The target was an Activator of Hsp90 ATPase homologue 1/2-like C-terminal domain-containing protein from Alteromonadales, possibly represented here by a single domain.

Target sequence: MSNNIDSIVREVTFNAPIEQVWKAITCPEEIQLWFGSAASFELQQGEQGYFEWEEECEGRFAMRIETVSPPNYFAWRWMYQQDAVFDEATSTLVEWALTSTQSGGTQLTLTESGFAQTKHKQDNVKGWQQELADLEHYLN

Starting minibinder, 85 residues: MEELIRLLKYLEDSIEERRKAEKGIRAYPMSLSKLRRLFARIEELMKEVSKNPSEEDKKLLARAKEKYKFLREFYEKLEEKKKAQ

Co-folded model of the target and the binder:
Amino acid sequence: MSNNIDSIVREVTFNAPIEQVWKAITCPEEIQLWFGSAASFELQQGEQGYFEWEEECEGRFAMRIETVSPPNYFAWRWMYQQDAVFDEATSTLVEWALTSTQSGGTQLTLTESGFAQTKHKQDNVKGWQQELADLEHYLN
Amino acid sequence: MEELIRLLKYLEDSIEERRKAEKGIRAYPMSLSKLRRLFARIEELMKEVSKNPSEEDKKLLARAKEKYKFLREFYEKLEEKKKAQ
């Protein structure tokens, strides 16, 4: 019996212009300044890479780039299980959607979907709340 | 230069959040590895500005280096406290 676990959806508005927000979420060197992990990937559809945390969630989390549509849409899939080989079937999809606001800022929508376990979603609800707050601070 | 100034402010704020978090925080918003990467990025930017600085850049860079030194010393004290626990 397949469980239908709802997606995570978060909306944030930044004063920063869309190109700055785009670089902050797509460039590994910038991601690792706010996201809390090391990030290693080539920004190209189909490329595999990883995020790596060194402290509380110590471990490497495999990911694959799904779509890159600058400056409006970026998506990856990633593993819940640390140190696992990438497996699409158990991965979740993370989507970043950006649009410019009339005031010159950026509206960002983050969606994560495809959860097979309620605990996985619960953990990531907390994680995204913290990481998006850090992103706001980073872009301030 | 604007990026350097912005990241120095972000680093200062991040260190303060880490200091507040030590009272009960669980590490993840203010990880030491994140702060280490911020220091490294700021060093990189200071090197880039130093290659062909304008006269205004020279003054701002001097202030940036002083702030960086202060923040680094403060961070190293935070690291020493964590190792002693």

The target's site comprised a helical stretch from Gln32 to Trp34, the loop after it, an acidic loop bearing Glu54 and Glu55, and the helix running from Gln129 past Tyr138. The binder approached it with its first two helices and their connecting loop. Every structure and binding outcome described here was computed rather than measured.

The first design changed binder arginine 41 to serine. In helix 2 of the starting binder, the initial lead, this arginine lay against the target's Leu33. Of the two, the starting binder was predicted to bind far better. The variant could not be placed reliably on the target, perhaps because serine is too short to cover the leucine as arginine's aliphatic stem did.

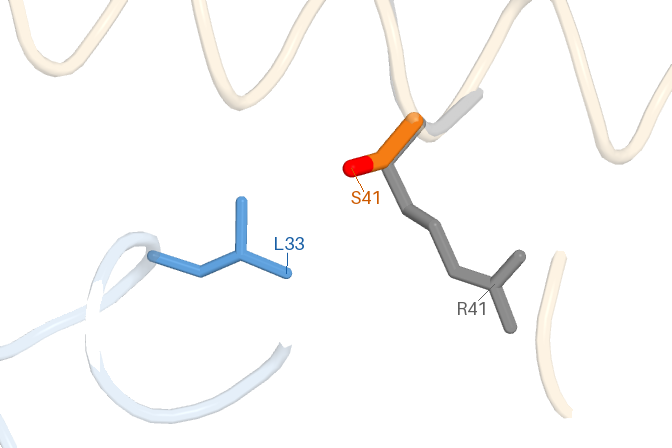
Arginine 41 to serine near target Leu33, with the variant laid onto the earlier pose (old side chain gray, new one orange, target residues blue). These views use one predicted model apiece and draw its polar contacts as dashes; the text follows the consensus of the predictions, so the two can differ.

The next design combined tyrosine 10 to arginine, leucine 32 to methionine and arginine 37 to isoleucine. Tyr10 had hydrogen-bonded to the target's Leu33 backbone and rested on its His137 and Tyr138. Leu32 had bonded through its backbone to target Glu55, and Arg37 to the backbone of target Gln32 and Ser37. The predicted effect on binding was strongly unfavorable. No dependable pose emerged; losing an aromatic ring and a hydrogen-bond donor could each have mattered, but the mutations could not be separated.

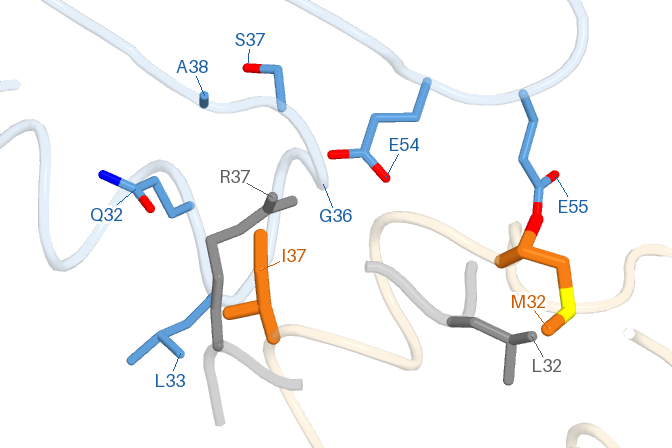
Arginine 37 to isoleucine and leucine 32 to methionine, with target Gln32, Leu33, Ser37 and Glu55.

Leucine 38 to tyrosine altered a helix 2 residue that leaned on the target's Leu33. Predicted affinity, with the current lead as reference, fell sharply. The variant's placement was uncertain, and a bulky ring with a polar tip may have fitted poorly beside the target's leucine.

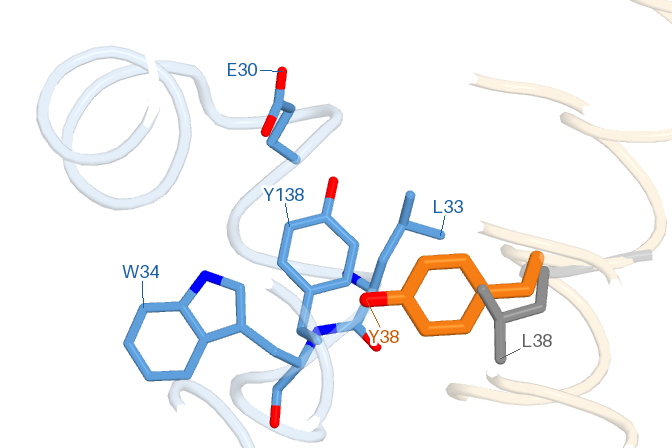
Leucine 38 to tyrosine, laid onto the earlier pose, with target Glu30, Leu33, Trp34 and Tyr138.

Arginine 36 to asparagine replaced the helix 2 partner in a salt bridge with target Glu54. Applied to the current lead, it was predicted to disfavor binding heavily. No reliable complex was obtained, plausibly because asparagine has neither the charge nor the reach to pair with the acidic loop.

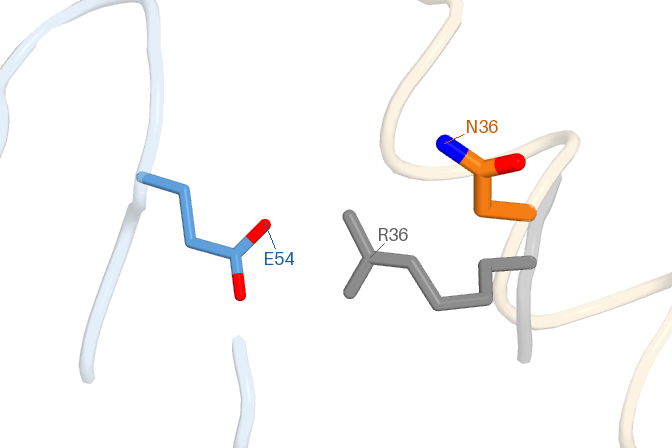
Arginine 36 to asparagine, with target Glu54.

Aspartate 13 to alanine changed a helix 1 residue that touched and hydrogen-bonded to target His137. Between the current lead and this variant, the better predicted binder was the variant, which became the lead. Ala13 still met His137, while binder Tyr10 gained contact with target Asp134 and binder Ser33 formed hydrogen bonds to target Glu55. Binder Leu32 and Leu38 loosened their contacts. Removing a carboxylate near an acidic surface, together with alanine's preference for helices, may have outweighed the lost bond.

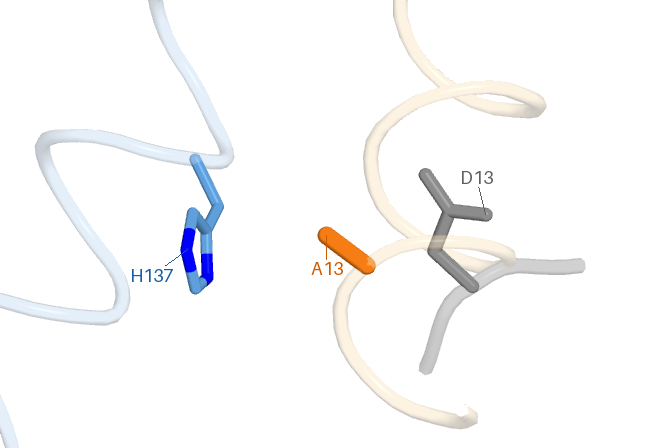
Aspartate 13 to alanine, with target His137.

Leucine 32 to tyrosine, lysine 34 to glutamate and leucine 38 to phenylalanine were introduced together. The leucines only grazed target Glu55 and Leu33, respectively. Lys34 lay along the target's Leu33, Trp34 and Gly36, bonded to the Trp34 backbone and formed salt bridges with Glu131 and Asp134. The computed effect on binding was highly unfavorable. The pose was unresolved; a negative charge facing those carboxylates was a likely cause, although the new rings may have contributed.

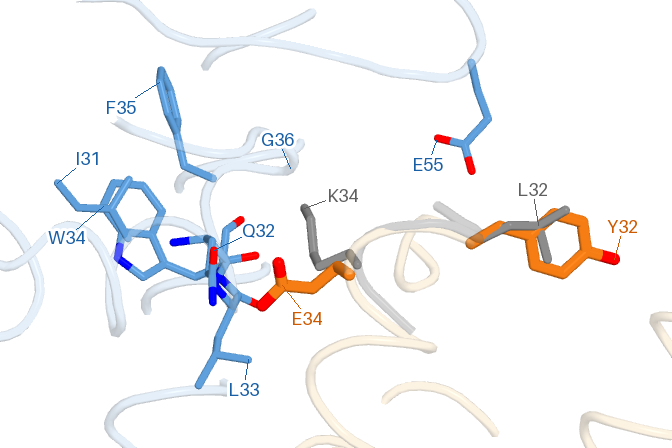
Lysine 34 to glutamate and leucine 32 to tyrosine, laid onto the earlier pose, with target Leu33, Trp34, Gly36 and Glu55.

Lysine 9 to arginine modified a helix 1 residue that just brushed target Asn140. Modelled affinity rose relative to the current lead, and the mutation was carried forward. Arg9 made no persistent target contact in this model, so the contacts did not explain the gain.

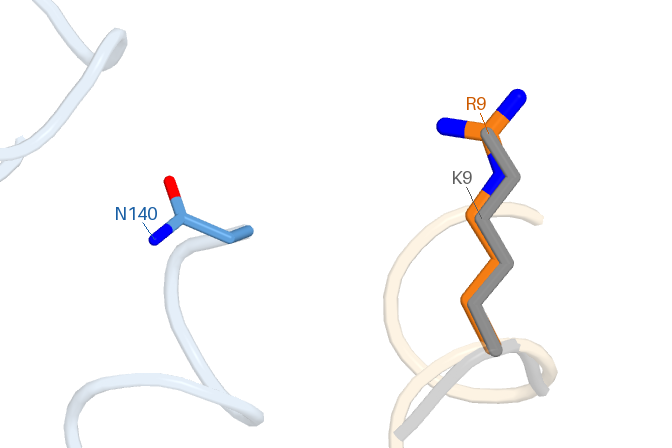
Lysine 9 to arginine, with target Asn140.

Proline 29 to glutamine fell in the binder's loop, where the proline backbone hydrogen-bonded to target Gln130. The mutation was predicted to disfavor binding. Gln29 lay against target Glu56 instead, and binder Ala13 and Glu17 lost contact with target His137, while Glu17 neared the like-charged target Asp134. Proline's rigidity had probably helped hold the loop and adjoining helix in register.

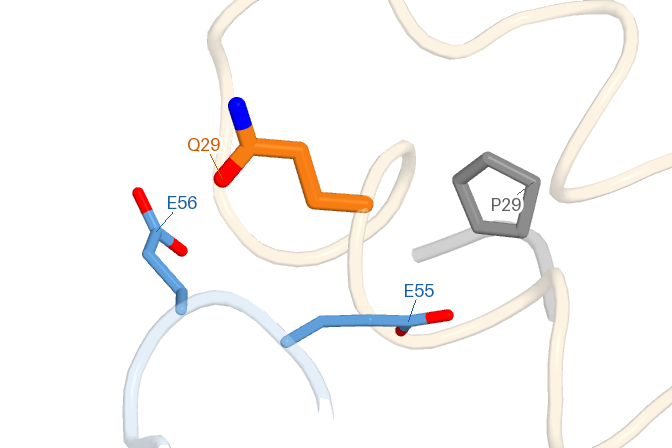
Proline 29 to glutamine, with the old binder laid onto the new pose, beside target Glu55 and Glu56.

Leucine 38 to isoleucine revisited a residue now only lightly touching target Leu33. Of the pair, the current lead was the better binder by prediction. Ile38 did pack against Leu33, but binder Tyr28 exchanged its bond to target Gln130 for one to Gln129 and left Ala133. Given the tyrosine result, this position seemed sensitive to shape as well as hydrophobicity.

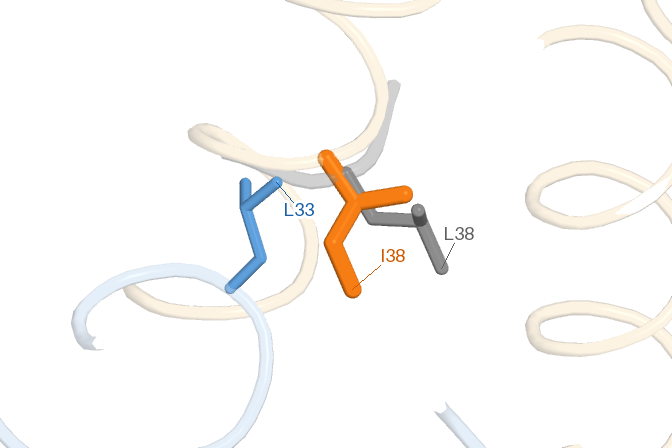
Leucine 38 to isoleucine, with target Leu33.

Lysine 34 to arginine kept the charge of a residue that nestled against target Leu33 through Gly36 and bridged to Glu131 and Asp134. Its predicted effect on binding was markedly unfavorable. Arg34 retained the Asp134 salt bridge but lost the one to Glu131, the bond to the Trp34 backbone and the contact with Phe35 and Gly36. The niche appeared to suit a compact ammonium group better than a broad guanidinium, so positive charge alone was insufficient.

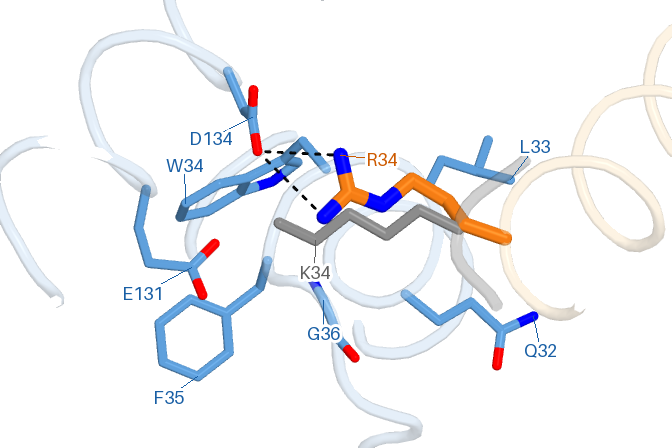
Lysine 34 to arginine, with target Leu33, Trp34, Phe35, Gly36, Glu131 and Asp134.

Arginine 37 to glutamate reversed the charge of a residue that contacted target Gln32, Ser37 and Ala38 and bonded to the Ser37 backbone. Computed affinity dropped steeply from that of the current lead. Glu37 merely skimmed target Gln32 and Leu33, and binder Ser33 lost its side-chain bond to target Glu55. A carboxylate cannot donate hydrogen bonds to backbone carbonyls, which probably accounted for much of the loss.

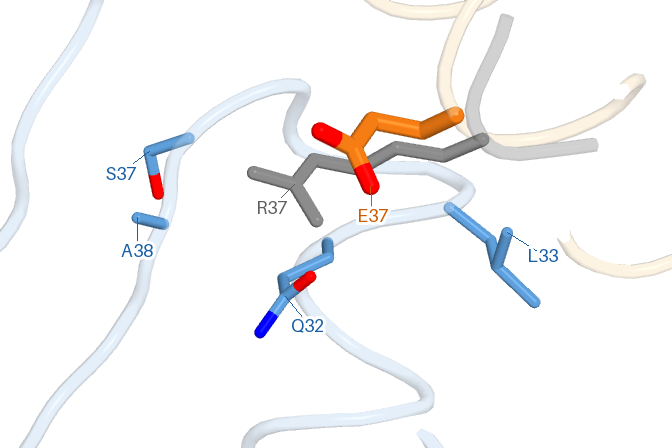
Arginine 37 to glutamate, with target Gln32, Leu33, Ser37 and Ala38.

Another design joined arginine 19 to lysine, methionine 46 to isoleucine and leucine 78 to phenylalanine, one in each binder helix. None of the original residues touched the target consistently. Applied to the current lead, the set was predicted to favor binding, and all three were retained. The replacements also made no lasting target contact. An effect on the binder's own fold was possible, but no single mutation could be credited.

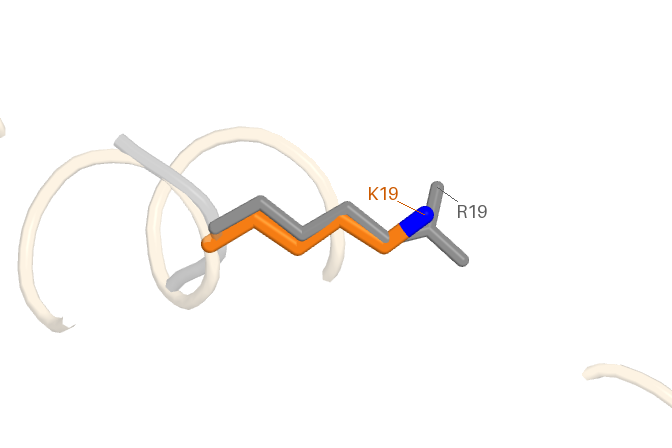
Arginine 19 to lysine, with no target residue close enough to be drawn.

Tyrosine 28 to valine, arginine 36 to tyrosine and arginine 37 to histidine were then combined. Tyr28 had rested on target Gln129, Gln130 and Ala133, Arg36 had paired with target Glu54, and Arg37 had bonded to the backbone of target Gln32 and Gly36. The current lead was by far the better predicted binder. Val28 lost Gln129 and the backbone bond to Gln130, Tyr36 found no stable partner, and His37 reached only Gln32. Weakened attachment at several points presumably added up.

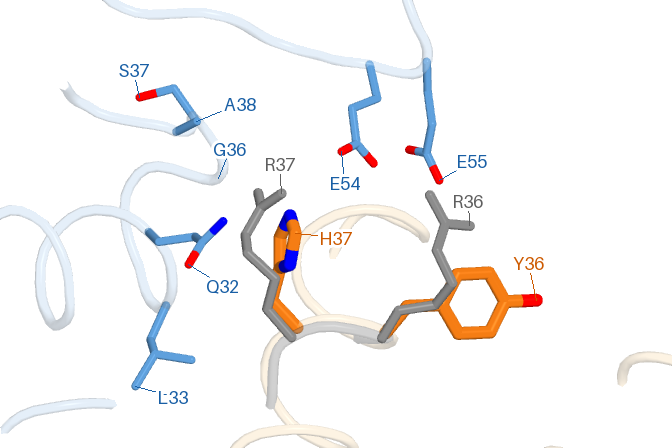
Arginine 37 to histidine and arginine 36 to tyrosine, with target Gln32, Gly36, Glu54 and Glu55.

Arginine 37 to tyrosine, made alone, replaced the same donor to the target's Gln32 and Gly36 backbone. The modelled effect on binding was unfavorable. Tyr37 still packed against Gln32 but formed neither bond, and binder Ser33 loosened its hold on the acidic loop, although binder Arg36 gained a salt bridge to target Glu55. Like the other replacements here, tyrosine apparently could not reproduce arginine's bonding to the target backbone.

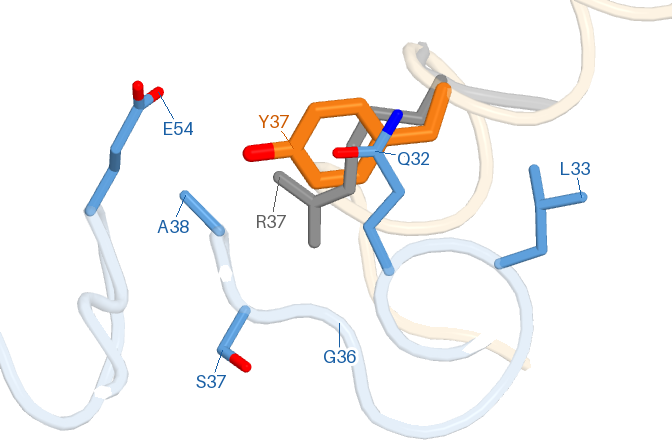
Arginine 37 to tyrosine, with target Gln32, Gly36, Ser37 and Glu54.

Serine 31 to asparagine changed a binder loop residue in marginal contact with target Glu55. Predicted affinity was about maintained, and the current lead was kept. Asn31 lay against Glu55 and bonded to the target's Gly36 backbone, but the cost of desolvating and ordering an amide may have offset these gains.

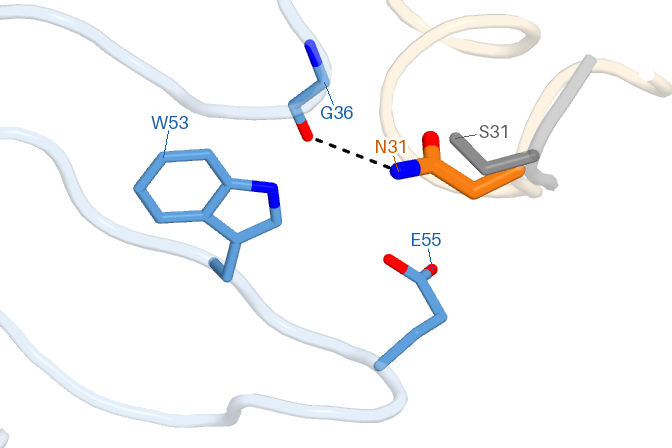
Serine 31 to asparagine, with target Gly36, Trp53 and Glu55.

Leucine 7 to tyrosine, glutamate 17 to glutamine and arginine 36 to lysine formed one design. The original residues had met the target's Tyr138, His137 and Glu54, respectively. Together, the mutations were predicted to disfavor binding strongly. Tyr7 added a hydrogen bond to Tyr138 and contact with target Leu33, and Gln17 stayed on His137, but Lys36 did not sustain the salt bridge. Its loss agreed with the asparagine result, though lysine's share was not isolated.

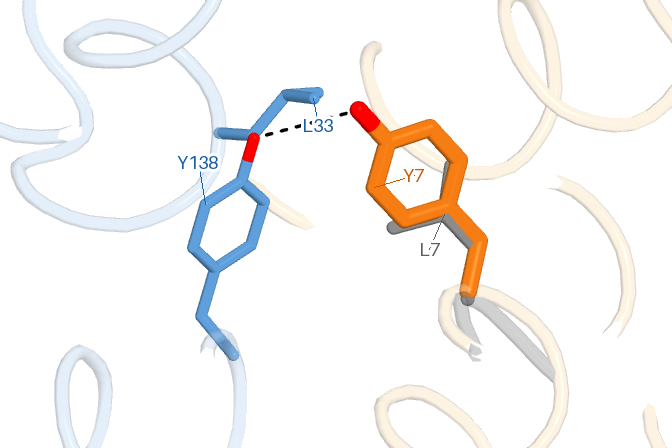
Leucine 7 to tyrosine, with target Leu33 and Tyr138.

The best design overall carried lysine 9 to arginine, aspartate 13 to alanine, arginine 19 to lysine, methionine 46 to isoleucine and leucine 78 to phenylalanine. It was predicted to bind far better than the starting binder, with a confidently modelled interface in which Arg9 now bonded to the target's Asn140 backbone.

Final sequence: MEELIRLLRYLEASIEERKKAEKGIRAYPMSLSKLRRLFARIEELIKEVSKNPSEEDKKLLARAKEKYKFLREFYEKFEEKKKAQ

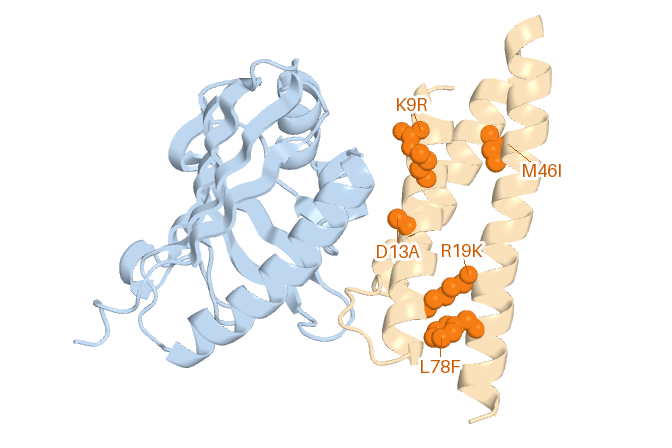
The whole final complex, with the target pale blue, the binder pale orange and side chains that differ from the start as orange spheres.

For this target, the predictions favored a basic helix 2 with specific side chains: lysine at binder position 34 for target Glu131 and Asp134, and arginine at 36 for Glu54, at 37 for the backbone around Gln32 and Gly36, and at 41 to cover Leu33. Leucine was preferred at 38, proline at 29, and alanine over aspartate at 13, opposite target His137. Binder Leu7, Tyr10 and Tyr28 packed along the target's late helix and Ser33 bonded to its acidic loop, although none was varied alone. The predictions argued against acidic residues at 34 or 37, rings or isoleucine at 38, and shorter side chains at 36 or 41. They also cautioned against treating lysine and arginine as interchangeable, or assuming that an added contact would raise predicted affinity.